The target is a DUF1795 domain-containing protein from Flavobacteriales.

Target sequence: MKKNLILIIGFCCFTMMSFTMNDIIDFLSTGTELNFNNEKYELAWSSHPNATYFKQEYLRKSDKLEKYEKMLMVEAIKTTLNPENVSQMKINELTNIKKVNPIVSFKQVQVSNQNDKIISFTISGGNILEWNVYRYQQQQAGKENMIILYAYSYRNYASTKEDVTKFMDYVKNNENKMIETITKTNIPKVKINQS

Starting minibinder sequence: METKKERLLRILRHVREIIIEKKDDSDDKDKYDKALSAVQKVIKIVENSSEDQIEKIEEEVIIFLVLVQGFIGDDSSDSVRNRRKEDRVF

Modelled complex:
């Protein structure tokens, strides 16, 4: 009995490990690499949590999924909403979080001749400080309307005053350049890969 | 409508309440007593500050709050720590 149970557990663990070692799926057809701000980001993780929502995370070789300094995110949401709708929902969320989150700050960027909306914001959770520059873009795939999120994230895992000050200074010194960079970025045309 | 002073006091008082709650459930009461004492001192400083003085100290108070929240494990935004489990909100 004990030997048979050990064999069954070992087999199940091996099968589970094989499942989790599958290749990372490029659901959005945005490629396995993105070049952004003169840095190469490689597809490191993806998920399709439901029929309308697709998420992909890209990391530099020096970064890791569990702890990273910089990340690019490409997400797609099948929806009838437009970029103004989705960006306003995010602003409302940040406004509520700002009530109790001391580092929360955000601004919307007016981008002439575009429907795309950009939000630059800071936020914290535990010892993690995060600065995000989000760009919401509407794309059409056949008759299906989508909102694409193309986002840059910068993190500091802060434990000292110096860490927090460094984070704040980094955002201050780089925010305008990053907003310009993400505005000028050619977001790939999304094609949903498989269902 | 909310001033910087009012916002800082709201967050400071919120953190104070979280420290009190966590102390009740903790085996390490000295940790939370030290955090509580520090927060109460900063509350008094902010309460006694004019808005012009708040402009000068705001960054330091924000840094203090970030460090205290990290020290006590307060997560005022779960999405940052649990990024990959977060569903999108329209």
């Amino acid at each position: 009995m004990k030997k048979n149970l050990i064999l069954i557990i070992g087999f199940c663990c091996f099968t589970m490990m094989s499942f989790t070692m599958n290749d990372i799926i490029d659901f959005l057809s945005t490629g396995t690499e993105l070049n952004f701000n003169n840095e190469k980001y490689e597809l490191a993780w993806s998920s399709h949590p439901n029929a309308t929502y697709f998420k992909q995370e890209y990391l530099r070789k020096s970064d890791k999924l569990e702890k990273y300094e910089k990340m690019l995110m490409v997400e797609a949401i099948k929806t009838t909403l437009n970029p103004e709708n989705v960006s306003q929902m995010k602003i409302n969320e940040l406004t509520n979080i700002k009530k109790v989150n001391p580092i929360v700050s955000f601004k919307q960027v007016q981008v002439s001749n575009q429907n795309d909306k950009i939000i630059s914001f800071t936020i914290s959770g535990g010892n993690i400080l995060e600065w995000n520059v989000y760009r919401y873009q509407q794309q059409q795939a056949g008759k299906e309307n989508m909102i694409i999120l193309y986002a840059y994230s910068y993190r500091n895992y802060a434990s000292t005053k110096e860490d927090v000050t460094k984070f704040m200074d980094y955002v201050k010194n780089n925010e305008n350049k990053m907003i310009e960079t993400i505005t000028k970025t050619n977001i790939p045309k999304v094609k949903i890969n498989q269902s | 409508m909310e001033t910087k002073k009012e916002r800082l006091l709201r967050i400071l008082r919120h953190v104070r309440e979280i420290i009190i709650e966590k102390k009740d459930d903790s085996d390490d009461k000295d940790k939370y007593d030290k955090a509580l004492s520090a927060v109460q001192k900063v509350i008094k400083i902010v309460e006694n500050s004019s808005e012009d003085q708040i402009e000068k100290i705001e960054e330091e108070v924000i840094i203090f709050l970030v460090l205290v929240q990290g020290f006590i494990g307060d997560d005022s935004s779960d999405s940052v720590r649990n990024r990959r489990k977060e569903d999108r909100v329209f």

All structures and binding outcomes here are computed predictions, with no experiment behind them.

The first variant is Arg7Gly/His14Leu/Arg81Phe. In binder helix 1, Arg7 hydrogen-bonds to the backbone of target Lys98, Asn101 and Pro102, and His14 rests on target Val100; the binder's loop residue Arg81 meets target Gly125. Introduced into the starting design, which is the parent sequence until something improves on it, these swaps produce a large loss in predicted binding. Leu14 keeps its contact and Phe81 spreads over more of the target, but Gly7 holds nothing, so the missing arginine hydrogen bonds are the likeliest cause.

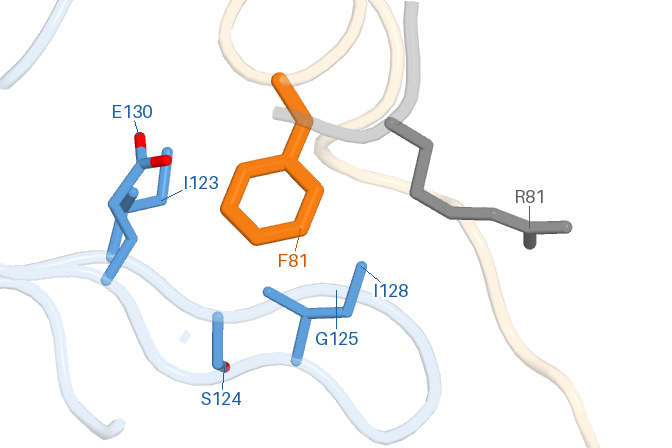
Arg81Phe, with the old side chain in gray, the new one in orange, and target Ile123, Ser124, Gly125, Ile128 and Glu130 in blue. Each close-up shows one of several predicted models, with close polar atoms joined by dashes; the text follows the consensus of the predictions, so the two can differ.

Phe90Asp changes the binder's C-terminal residue, which lies against target Ile77. Its predicted effect on binding is negligible. Asp90 finds no lasting partner, suggesting that this hydrophobic contact contributes little.

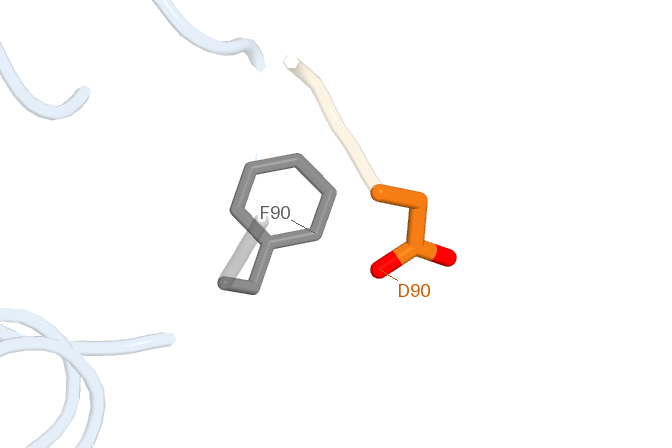
Phe90Asp, with no target residue near enough to be drawn.

In Asp24Lys/Ser76Gly/Arg88Lys, helix 1 residue Asp24 has no stable contact, while in the loop Ser76 hydrogen-bonds to target Asn101 and Arg88 sits near the like-charged target Lys90. The computed binding verdict is neutral. Lys24 stays uninvolved, Gly76 loses the hydrogen bond, and Lys88 forms a salt bridge with target Glu93. Gain and loss may cancel, or both may be small.

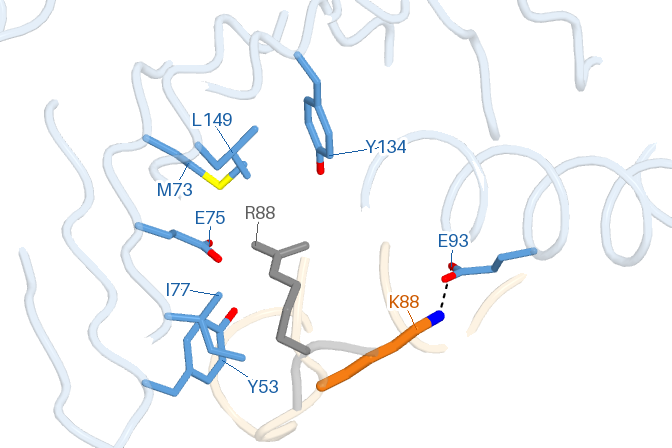
Arg88Lys among target residues including Tyr53, Glu75, Ile77 and Glu93.

Asp75Asn removes a charge from a loop residue with no regular partner. It leaves the binder's modelled hold on the target about as it was. Asn75 now lies against target Gly125, apparently too modest a contact to matter.

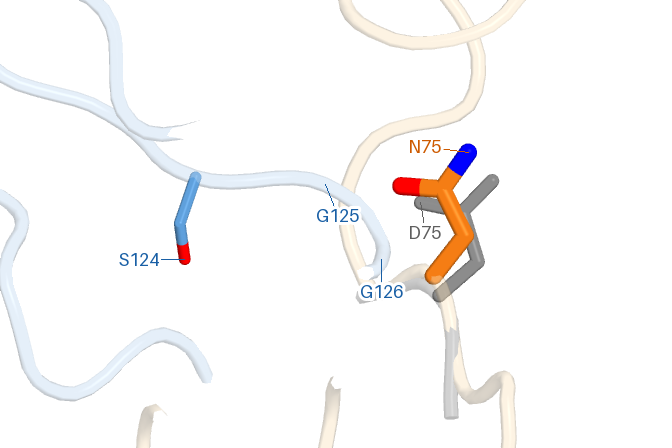
Asp75Asn beside target Ser124, Gly125 and Gly126.

Ser76Asn lengthens the loop side chain that hydrogen-bonds to target Asn101. This variant is predicted to bind about as strongly as the parent sequence. Asn76 keeps that bond and adds one to the backbone of target Val100. Polar groups must give up water to pair with each other, which may explain the lack of benefit.

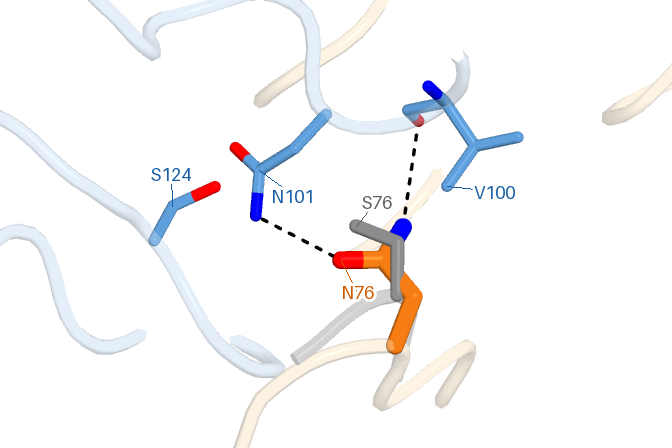
Ser76Asn with target Val100, Asn101 and Ser124.

Ser77Gln alters a loop residue that touches target Ile123. Computed affinity roughly matches that of the parent sequence. Gln77 reaches target Ile97 as well, but a flexible, polar side chain probably gains little from these hydrophobic neighbors.

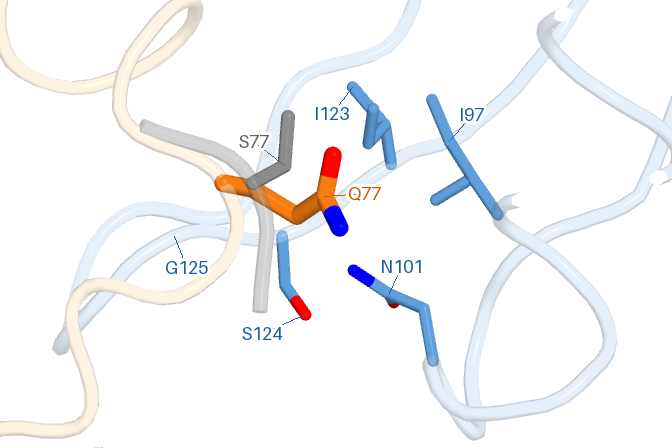
Ser77Gln near target Ile97, Asn101 and Ile123.

Arg10Lys/Ser77His/Arg84Pro changes Ser77 along with Arg10 in helix 1, which hydrogen-bonds to the backbone of target Lys99, and Arg84 in the loop. Arg84 lies against target Trp45, forms a salt bridge with target Glu57 and bonds to the backbone of target Leu65. In the parent sequence, these swaps produce a loss in predicted binding. The binder shifts: Lys10 only grazes target Lys99, His77 moves to target Val100, and Pro84 touches target Trp45 and Lys55. Proline cannot supply arginine's polar bonds and restricts the backbone, making it the leading suspect, although it is not tested alone.

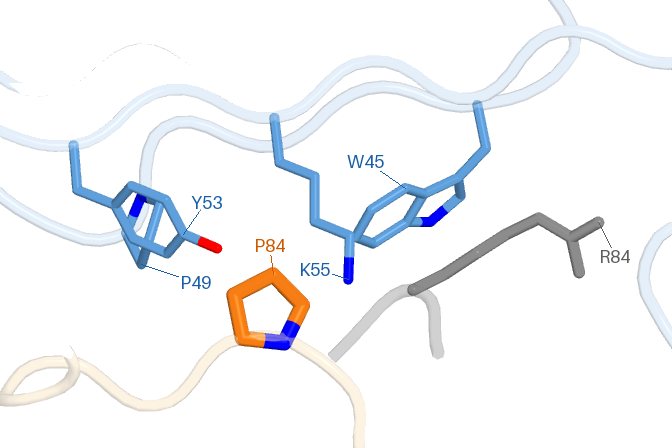
Arg84Pro with target Trp45, Pro49, Tyr53 and Lys55.

Arg88Glu reverses the loop charge that sits near target Lys90. The modelled effect on binding is essentially nil. Glu88 only brushes target Tyr53 and Lys55, so the original repulsion was probably mild.

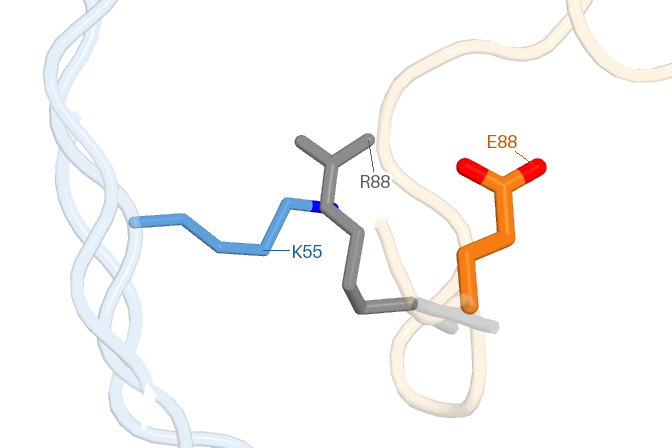
Arg88Glu beside target Lys55.

Arg10Thr/Arg81Val/Arg88Lys replaces the arginines next to target Lys99, Gly125 and Lys90, respectively. For this combination, the predicted verdict on binding is neutral. Thr10 gives up the backbone hydrogen bond, Val81 still meets target Gly125, and Lys88 again pairs with target Glu93. Unless that salt bridge masks a loss, none of these arginines seems essential.

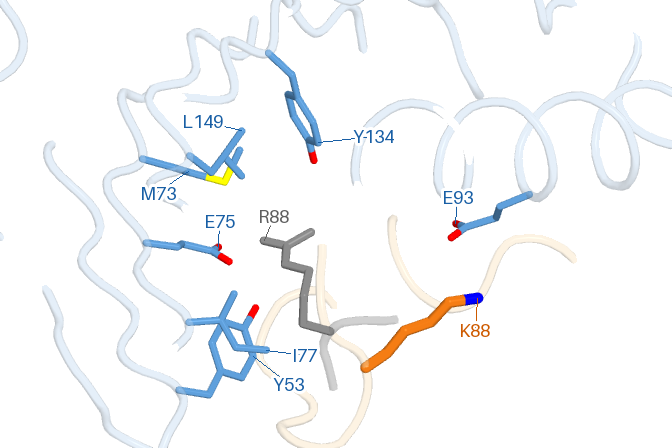
Arg88Lys with nearby target residues including Met73, Glu75, Glu93 and Tyr134.

Ile63Trp/Arg81Thr/Arg83Val involves helix 3, where Ile63 nestles against target Lys161, Val164 and Met168. In the loop, Arg81 touches target Gly125, and Arg83 lies along target Met71 and Met73. The swaps leave the predicted hold much looser. Trp63 loses target Met168, Thr81 moves to target Ser124 and Glu130, and Val83 keeps only its backbone bond to target Lys55. Binder Arg7 and Gln69 also let go of target Pro102. An oversized residue at 63, a shortened one at 83, or both could be responsible.

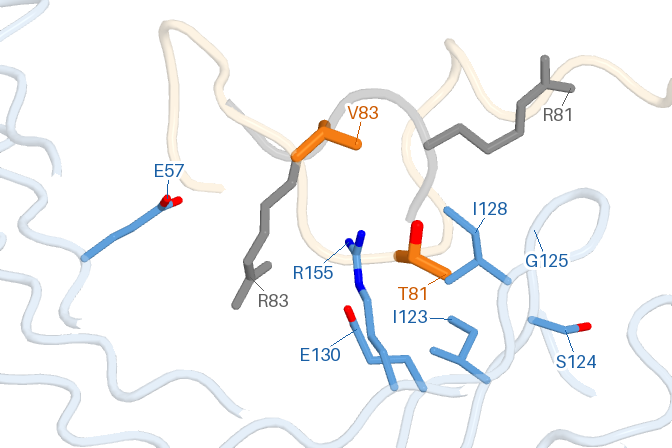
Arg83Val and Arg81Thr with target residues including Glu57, Ser124, Glu130 and Arg155.

Asp78Gly removes a loop side chain that has no lasting contact with the target. This variant is expected to bind more strongly, and it becomes the parent sequence. Gly78 itself only skims target Ile123 and Ser124, but binder Gln69 gains a hydrogen bond to target Ser124, and binder Gly70 a backbone bond to target Gly126. Glycine's flexibility, or the removal of the charge, may let the surrounding chain settle better.

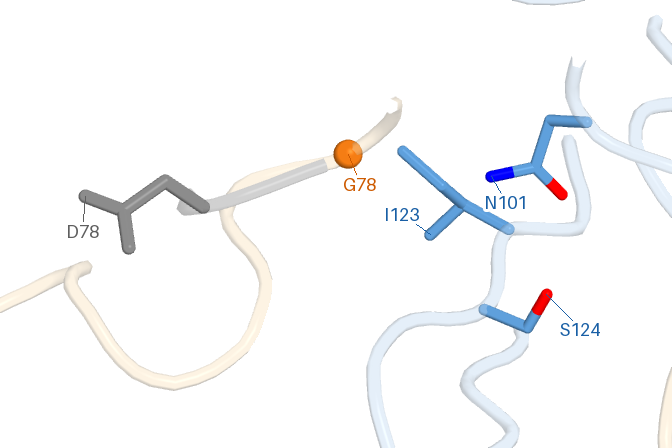
Asp78Gly near target Asn101, Ile123 and Ser124.

Ile11Glu places a charge in helix 1, where isoleucine sits against the target's Val100 and Pro102. Computed affinity falls far below that of the parent sequence. Glu11 makes only glancing contact, and binder Arg7 loses its bonds to the backbone of target Lys98 and Asn101. A carboxylate is costly to bury against nonpolar side chains, and here it seems to unsettle the neighboring arginine too.

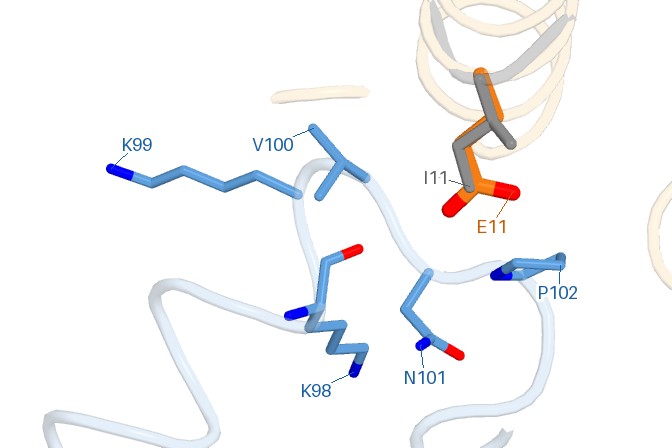
Ile11Glu facing the target stretch from Lys98 to Pro102.

Asp87Asn neutralizes a loop residue that lacks a steady partner. Introduced into the parent sequence, it produces no net change in predicted binding. Asn87 lightly touches target Pro49, Asn50 and Tyr53. Binder Arg84 gains a backbone bond to target Lys55 while binder Arg83 loses a bond to target Tyr68, plausibly an even trade.

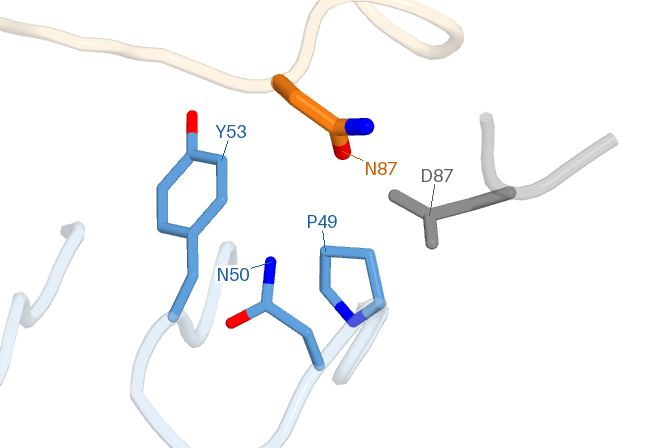
Asp87Asn with target Pro49, Asn50 and Tyr53.

Glu86Asn changes the adjacent loop residue, which leans on target Pro49. Its computed effect on binding is neutral. Asn86 keeps that contact, suggesting that the charge is unnecessary, and new contacts from binder Val89 and Phe90 bring no evident benefit.

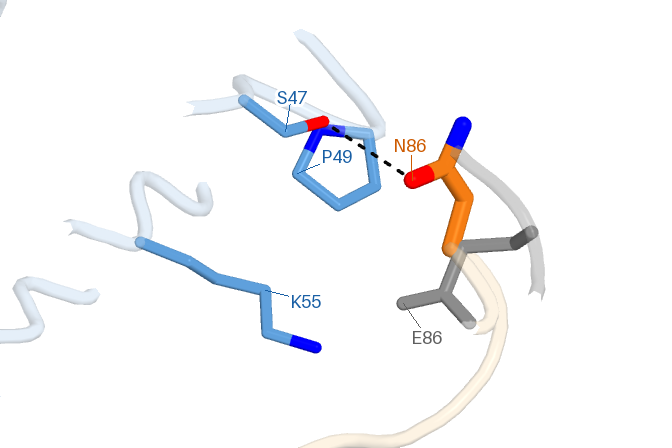
Glu86Asn with target Ser47, Pro49 and Lys55.

Arg10Asn/His14Asn/Arg83Gln replaces the helix 1 residues on target Lys99 and Val100, together with loop residue Arg83, which in this parent sequence touches target Met71, bonds to target Tyr68 and forms a salt bridge with target Glu130. The modelled binding verdict is unfavorable. Asn10 and Asn14 fall out of contact, and Gln83 retains only the backbone bond to target Lys55. Since an earlier variant tolerates threonine at position 10, the loss more likely comes from position 83 or 14.

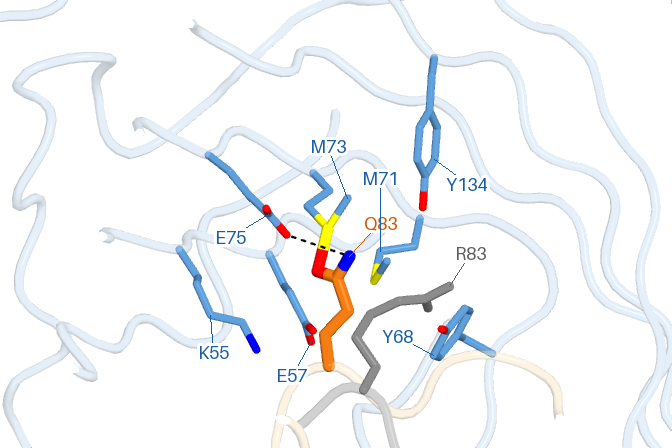
Arg83Gln among target residues including Lys55, Tyr68, Met71 and Met73.

Gly70Ala/Ser76Ala/Val89Ala changes helix 3 residue Gly70, whose backbone bonds to target Gly126, and loop residues Ser76 and Val89, which have no stable contacts in this parent sequence. The swaps leave the predicted hold tighter, and all three are carried forward. Ala70 meets target Asn127, Ala76 rests on target Asn101 and bonds to it through its backbone, and Ala89 fits against target Tyr53 and Ile77. Small nonpolar side chains may allow a close approach, and alanine favors a helix more than glycine does, but no single swap can be credited.

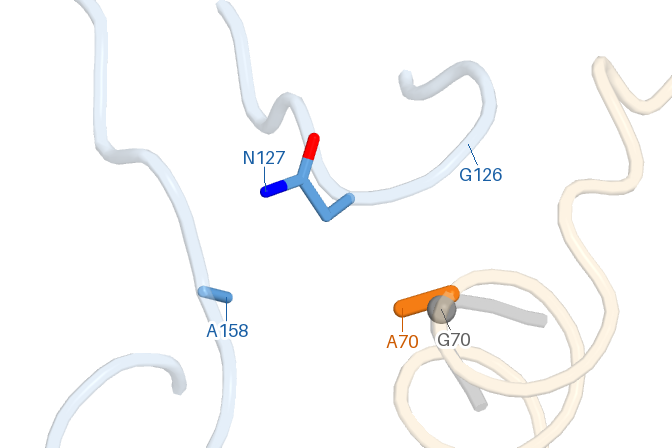
Gly70Ala beside target Gly126, Asn127 and Ala158.

Ser79Gly trims a loop residue with no persistent target contact. Predicted affinity decreases relative to the parent sequence. Gly79 makes only faint contacts, while binder Ala76 releases target Asn101 and binder Val80 loses its backbone bond to target Arg155. A second glycine directly after Gly78 may make the loop too mobile.

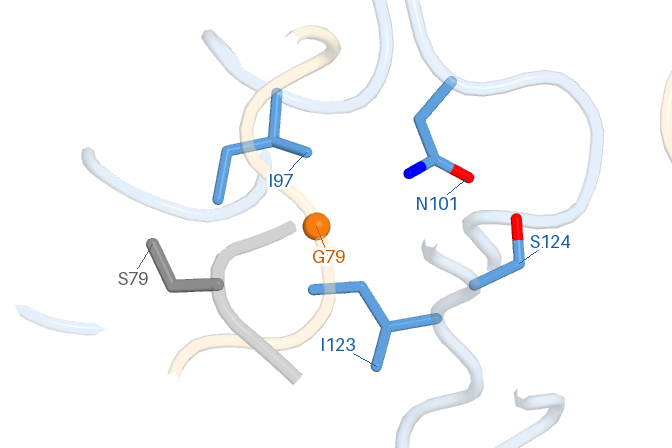
Ser79Gly near target Ile97, Asn101, Ile123 and Ser124.

The best design overall is the starting sequence with Gly70Ala/Ser76Ala/Asp78Gly/Val89Ala. It is predicted to bind better than the start, and its interface is modelled with confidence.

Final sequence: METKKERLLRILRHVREIIIEKKDDSDDKDKYDKALSAVQKVIKIVENSSEDQIEKIEEEVIIFLVLVQAFIGDDASGSVRNRRKEDRAF

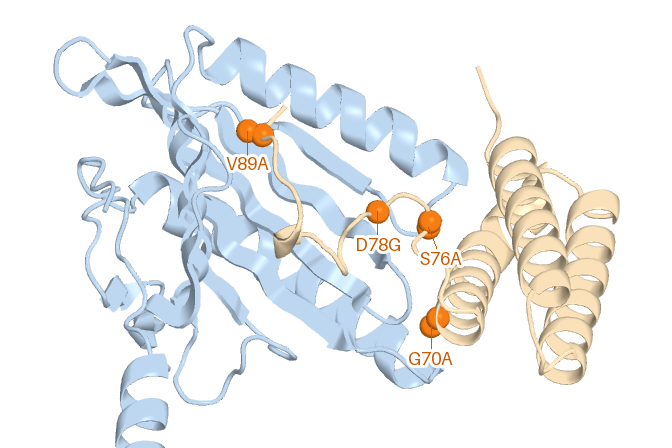
The final complex, with the target in pale blue, the binder in pale orange, and the side chains that differ from the start as orange spheres.

The predictions favor a binder that engages this target with two helices and a long loop. In helix 1, they favor arginine at position 7, to hydrogen-bond to the backbone of target Lys98, Asn101 and Pro102, and a hydrophobic residue such as isoleucine at 11, against target Val100 and Pro102. Every large predicted loss coincides with Arg7 losing some or all of those bonds. In helix 3, the aliphatic Ile63, Val66 and Leu67 cover the surface around target Val164, with Glu60 pairing with target Lys161, although of these only position 63 is varied.

In the loop, the models favor long, positively charged side chains at 83 and 84, where arginines reach target Glu130 and Glu57 while lying along methionine and tryptophan. That preference is inferred from combined swaps. Small residues suit several other binder positions: glycine at 78, and alanines at 70, 76 and 89 as a group. Binder positions 75 and 86 to 88, along with 90, appear tolerant of the swaps tried, and extra contacts alone often bring no predicted gain.

The predictions argue most directly against a negative charge at binder position 11 and a glycine at 79 beside Gly78. With less certainty, they also discourage removing Arg7, placing a bulky aromatic residue at 63, and shortening Arg83 or Arg84.